# Substitutions in a minibinder against antibiotic biosynthesis monooxygenase

The target was an antibiotic biosynthesis monooxygenase from Actinomycetota.

Target sequence: MATSLYARIHARPGHEQAVANLLATLAPAVQSEPGNLAFEPWRETDSAGTFFVYEVYADDEAFAAHLAAPHCEEFNTALAEHVTGGKSELTTLDALLETA

Starting binder sequence: NERRERLKKLIKVLEELLEKLEKGEESIELSEEDRKEIIEILEESLEEEKEDPGSYEYQMAAAIVNFLRRTGGKVSIRIVRVILKVLKKMLNQ

The two are predicted to dock like this:
Amino acid sequence: MATSLYARIHARPGHEQAVANLLATLAPAVQSEPGNLAFEPWRETDSAGTFFVYEVYADDEAFAAHLAAPHCEEFNTALAEHVTGGKSELTTLDALLETA
Amino acid sequence: NERRERLKKLIKVLEELLEKLEKGEESIELSEEDRKEIIEILEESLEEEKEDPGSYEYQMAAAIVNFLRRTGGKVSIRIVRVILKVLKKMLNQ
Repeated sequence: MATSLYARIHARPGHEQAVANLLATLAPAVQSEPGNLAFEPWRETDSAGTFFVYEVYADDEAFAAHLAAPHCEEFNTALAEHVTGGKSELTTLDALLETA
Repeated sequence: NERRERLKKLIKVLEELLEKLEKGEESIELSEEDRKEIIEILEESLEEEKEDPGSYEYQMAAAIVNFLRRTGGKVSIRIVRVILKVLKKMLNQ
């Protein structure tokens, strides 16, 4: 069963480009993971410091492997000084198939 | 201290399994006892981090628990490496 989630990232004032650059480096590495089905980073139009990443992994094993991957550790280490709260926030999602 | 000894035992078990997988076995099975113990120790971590469910630590432990509960004891080299990484990190904290 696929694991779907989004990440929210809130850059500190003046650190917006640094976060954007880190995400630009991370995206191809994540997209190359065998179990990654989607990795789609976005920046909010009206809030330059607010980033959103939609992610899909083939299953729980693929998601766990993603979180433990060296490129993710490098990203999270580098990200810490640029974001409010020192980290991204992950929220898992359930599909709303056939929702009214 | 008691948790450290539990972690050391599990790490040793998983290192032995990893060695077998590296010799060409594509998957092998954790004993029910070891699977349950890994789940229990990770669930302790989840309880400690329940106020921050958006964290990588919480999500990683949750993903491993979900996997182990759903698949029984069959594990691949990939998931064994992930579990080992997590348990070793817990041991060093």

All structures and outcomes described here were computed, not measured.

## Trial 1: R70H

R70H, in helix 3 of the starting binder, was predicted to weaken binding greatly. The arginine had formed a salt bridge with target D60, and the variant could not be placed reliably on the target. Histidine is shorter and mostly uncharged, so it probably could not maintain that pairing.

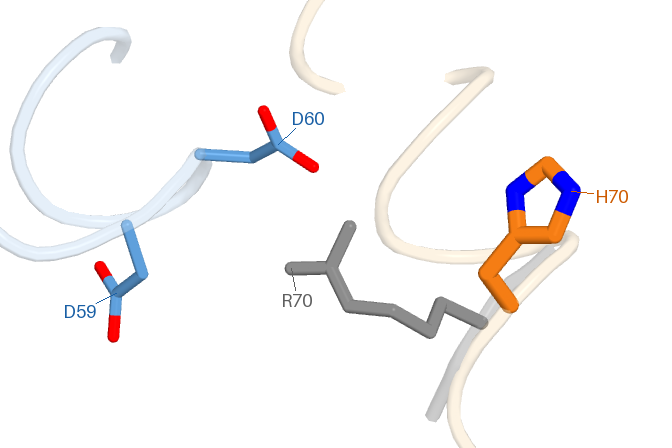
R70H overlaid on the earlier design's pose near target D59 and D60, with the old side chain gray, the new one orange and target residues blue. In every panel, a dashed line is a polar contact in that particular model; only those that persist from model to model count as bonds in the text.

## Trial 2: Y56R

Y56R, also in helix 3, came out far behind in the prediction. The tyrosine had rested against target L67, N76 and L90, whereas the variant's binding position was uncertain. A flexible, charged side chain was likely a poor match for the two leucines.

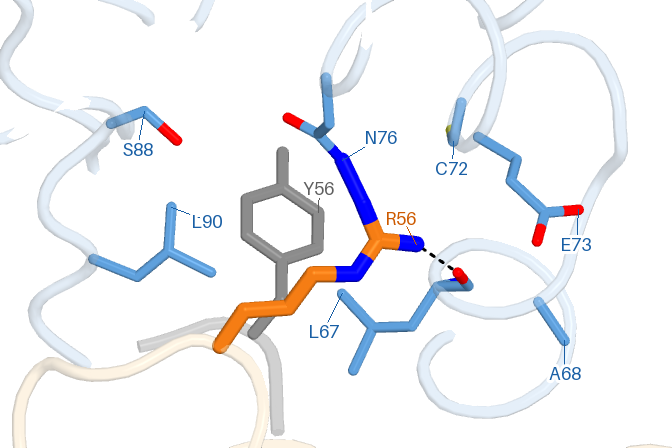
Y56R among target residues including L67, N76 and L90.

## Trial 3: Y56Q/V82Y

Y56Q/V82Y brought a large predicted loss. It removed the same aromatic ring and enlarged a helix 4 valine that had nestled against target A64, A65 and A68. No dependable complex emerged. Lost packing, crowding against the alanines or both could have been responsible.

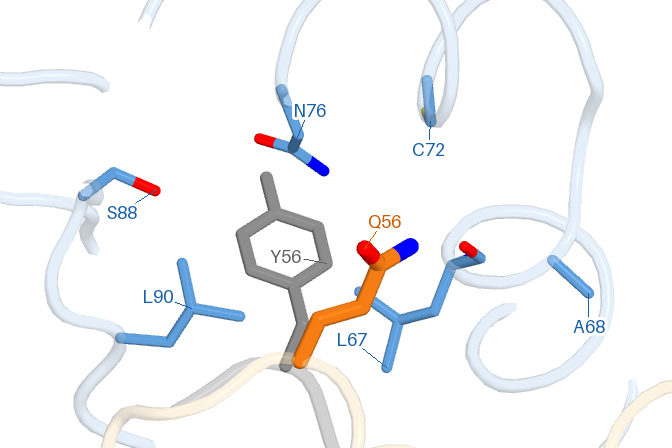
Y56Q overlaid on the earlier pose, near target L67, N76 and L90.

## Trial 4: R78F

In helix 4, R78F was expected to reduce affinity sharply. The arginine had leaned on target A65, and the phenylalanine's contacts could not be assigned with confidence. With acidic target E61 nearby, losing the positive charge may have mattered.

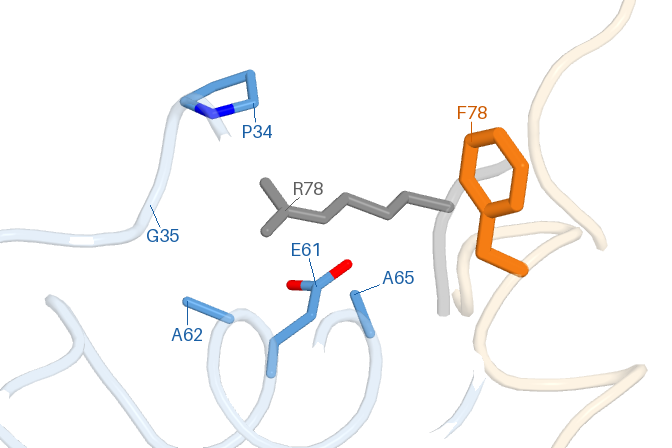
R78F near target E61, A62 and A65.

## Trial 5: Y56F

Y56F was predicted to diminish binding. It kept the ring that had met target L67, N76 and L90, yet the variant's placement was still unreliable. The loss was smaller than with arginine, suggesting that both the ring and its hydroxyl contributed, although no hydrogen bond had been identified for the tyrosine.

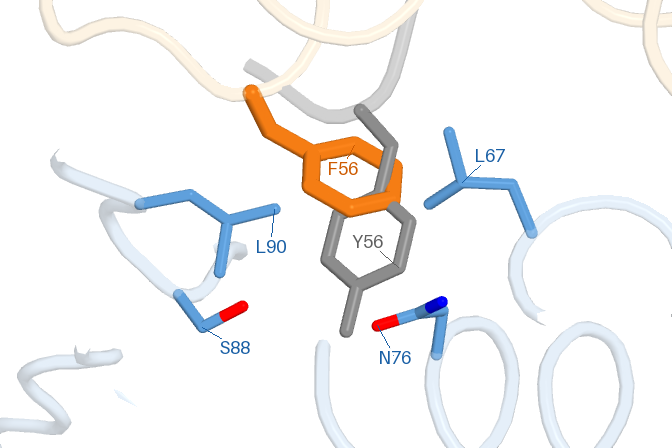
Y56F with target L67, N76, S88 and L90.

## Trial 6: I79K/K85F

The helix 4 pair I79K/K85F came out far behind in the prediction. Binder I79 had touched target E61, while binder K85 had made a salt bridge with target E73 and a hydrogen bond to the backbone of target A68. Phenylalanine can make neither bond, but with paired substitutions and no trustworthy complex, the cause stayed open.

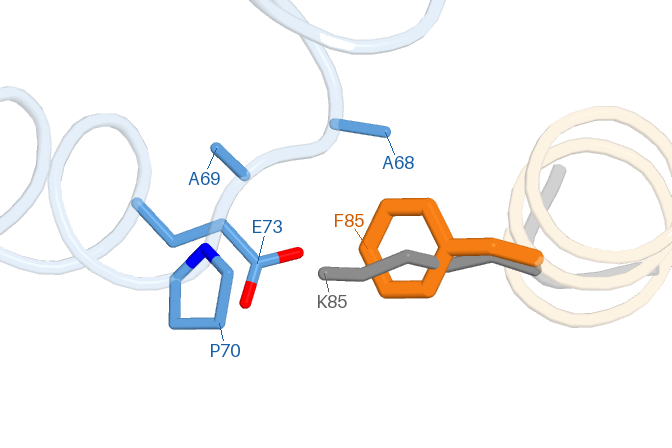
K85F overlaid on the earlier pose, near target A68, A69, P70 and E73.

## Trial 7: A63G

A large predicted loss followed A63G in helix 3. The alanine had sat against target F63 and A64, and the variant found no convincing binding position. Glycine removes the methyl group and tends to destabilize helices, and either effect could explain the result.

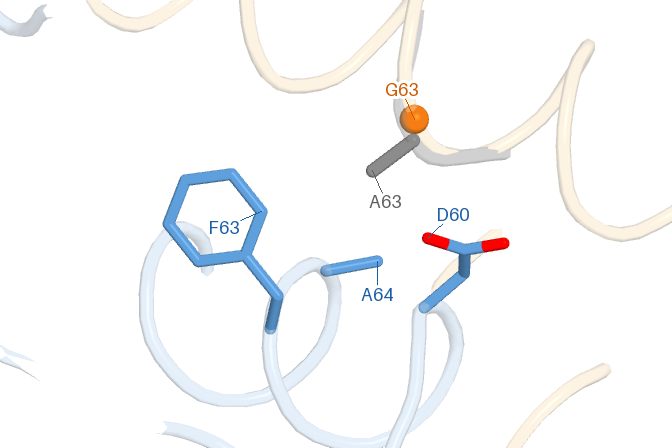
A63G overlaid on the earlier pose, near target D60, F63 and A64.

## Trial 8: I64M/K85L

I64M/K85L was expected to reduce affinity substantially. Binder I64, in helix 3, had only grazed target A64, while binder K85 had supplied polar bonds to target A68 and E73. The new arrangement was uncertain. Losing the lysine's bonds was a plausible cause, though the methionine could also have contributed.

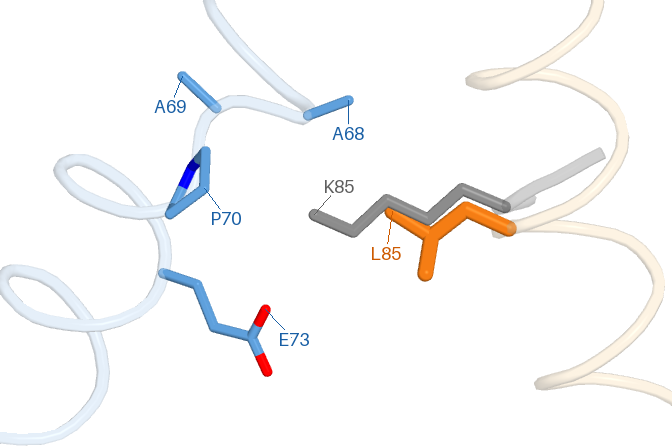
K85L beside target A68, A69, P70 and E73.

## Trial 9: Q59I

Q59I, in helix 3, was predicted to weaken binding severely. Although polar, the glutamine had lain against hydrophobic target F63 and L90. Isoleucine yielded no reliable complex, suggesting that the reach and shape of an unbranched side chain mattered more than hydrophobicity.

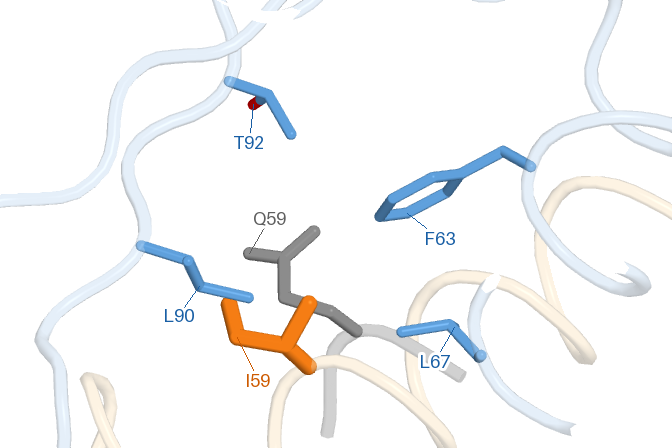
Q59I with target F63, L67, L90 and T92.

## Trial 10: G54S/F67A

G54S/F67A was predicted to boost binding greatly and replaced the starting sequence as the working design. In a binder loop, S54 kept the backbone-to-backbone hydrogen bond with target L90 and added packing against target E89. In helix 3, A67 touched target D60, whereas the phenylalanine had touched target E61.

Binder R78 also gained packing and a salt bridge with target E61. Removing the bulky ring may have made room for the arginine, but neither substitution was tried alone, so the credit belonged to the pair.

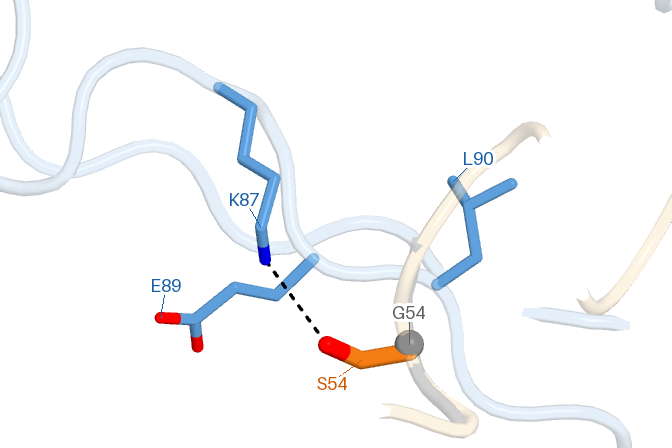
G54S beside target K87, E89 and L90.

## Trial 11: K85Y

K85Y came out behind the new working design in the prediction. Tyrosine rested against target A68 but gave up the hydrogen bond to its backbone, along with the packing and salt bridge at target E73. This suggested a need for lysine's charged tip, consistent with both earlier pairs that had removed it.

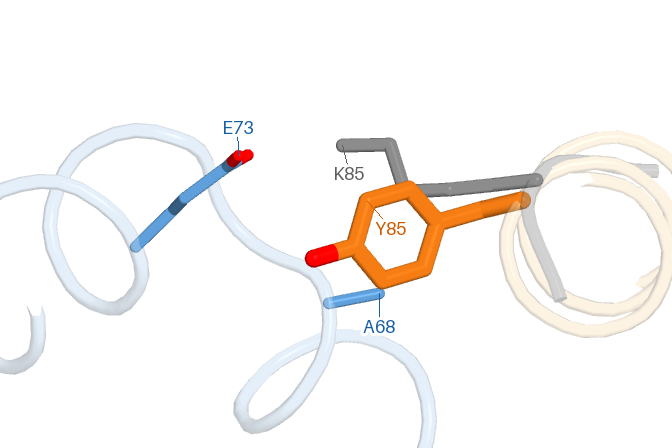
K85Y with target A68 and E73.

## Trial 12: N66R

N66R, in helix 3, was expected to enhance affinity and was carried forward. The asparagine had touched target D60, and arginine kept that contact while adding a salt bridge. The gain probably came from placing more positive charge beside this aspartate.

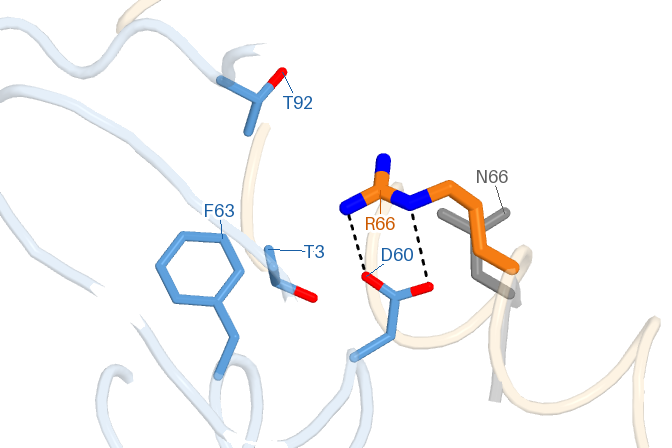
N66R with target T3, D60, F63 and T92.

## Trial 13: S55G

S55G left predicted binding essentially unchanged, and the working design kept its serine. Both versions of this loop residue only brushed target K87, so the side chain apparently contributed little.

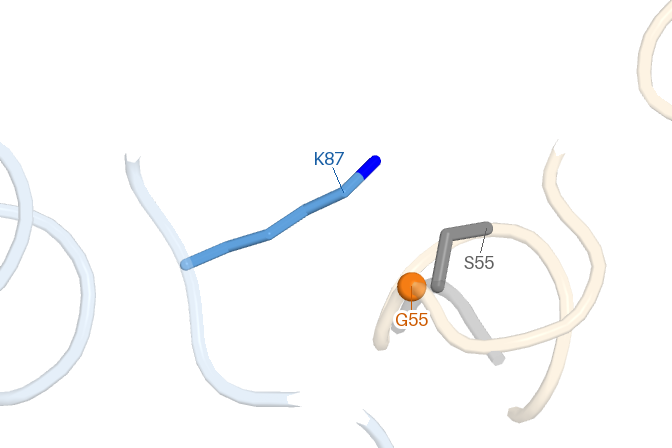
S55G beside target K87.

## Trial 14: Q59W

Q59W produced a large predicted loss. Tryptophan kept contact with target L90 but traded target F63 for T92. Binder D52 lost its salt bridge with target K87, and binder S54 lost both its packing against target E89 and its backbone bond with target L90.

A new hydrogen bond from binder Y56 to the backbone of target S88 evidently did not compensate. The bulky ring probably displaced the neighboring binder loop, again suggesting that position 59 was sensitive to shape.

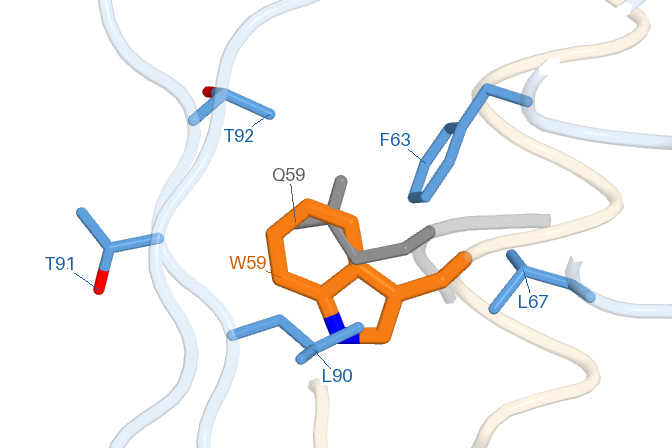
Q59W among target residues including F63, L90 and T92.

## Trial 15: S76Y

S76Y, in the binder's second strand, was predicted to diminish binding. Serine had hydrogen-bonded to target E61, which tyrosine scarcely contacted. Both carry a hydroxyl, but the longer side chain probably held it out of position.

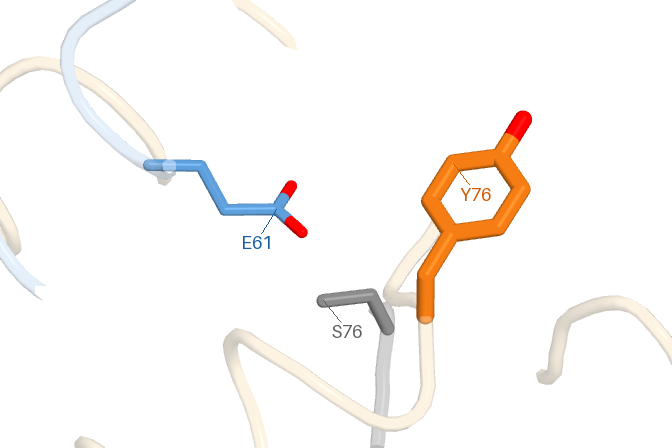
S76Y beside target E61.

## Trial 16: M60L

M60L, in helix 3, was predicted to strengthen binding and joined the working design. Methionine had contacted target L67 and A68, while leucine settled against target A64 and L67. The less flexible leucine may have fitted this nonpolar patch more snugly.

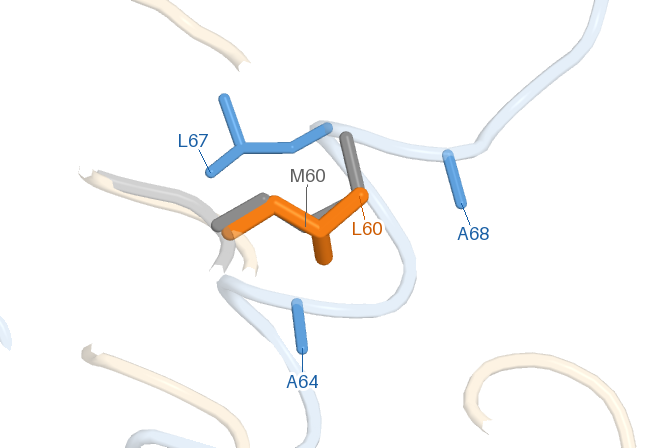
M60L with target A64, L67 and A68.

## Trial 17: I64A

I64A came out behind in the prediction and was not kept. Binder position 64 made only marginal contact with target A64 before and after. Binder L60 even gained contact with target A68, as did binder A67 with target E61, so the contacts did not explain the loss. The isoleucine may have supported the binder's own fold.

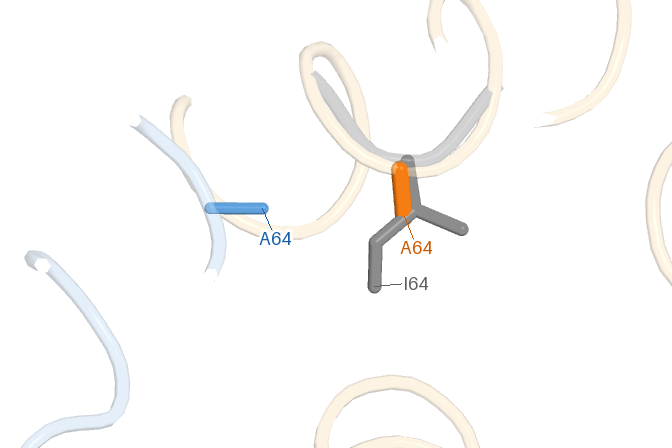
Binder substitution I64A beside target A64.

## The final design and what the target favors

The best design carried G54S/M60L/N66R/F67A. It came out far ahead of the start in the prediction, with a confidently modelled interface.

Final binder sequence: NERRERLKKLIKVLEELLEKLEKGEESIELSEEDRKEIIEILEESLEEEKEDPSSYEYQLAAAIVRALRRTGGKVSIRIVRVILKVLKKMLNQ

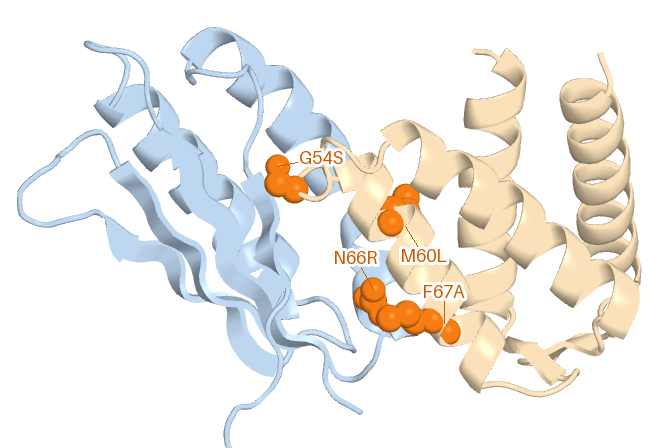
The final complex, with the target pale blue, the binder pale orange and side chains that differ from the start shown as orange spheres.

The predictions favored a closely fitted center, with binder Y56, Q59, L60, A63 and V82 covering target F63, A64, A65, L67, A68 and L90. Among the residues tried, the best were tyrosine at 56, slender glutamine at 59, leucine at 60 and alanine at 63.

Around that center, they favored complementary charges: binder R66 and R70 at target D60, binder R78 at target E61, and binder K85 at target E73. The short hydroxyl side chain of binder S76 also suited target E61, which binder I79 touched. In the loop, binder D52 paired with target K87, and the backbone of binder S54 bonded to target L90. That serine was favored in combination with a small residue at binder position 67.

The predictions argued against replacing the binder's positive residues with neutral or aromatic ones, putting isoleucine or tryptophan at 59, enlarging S76, or trimming A63 or I64.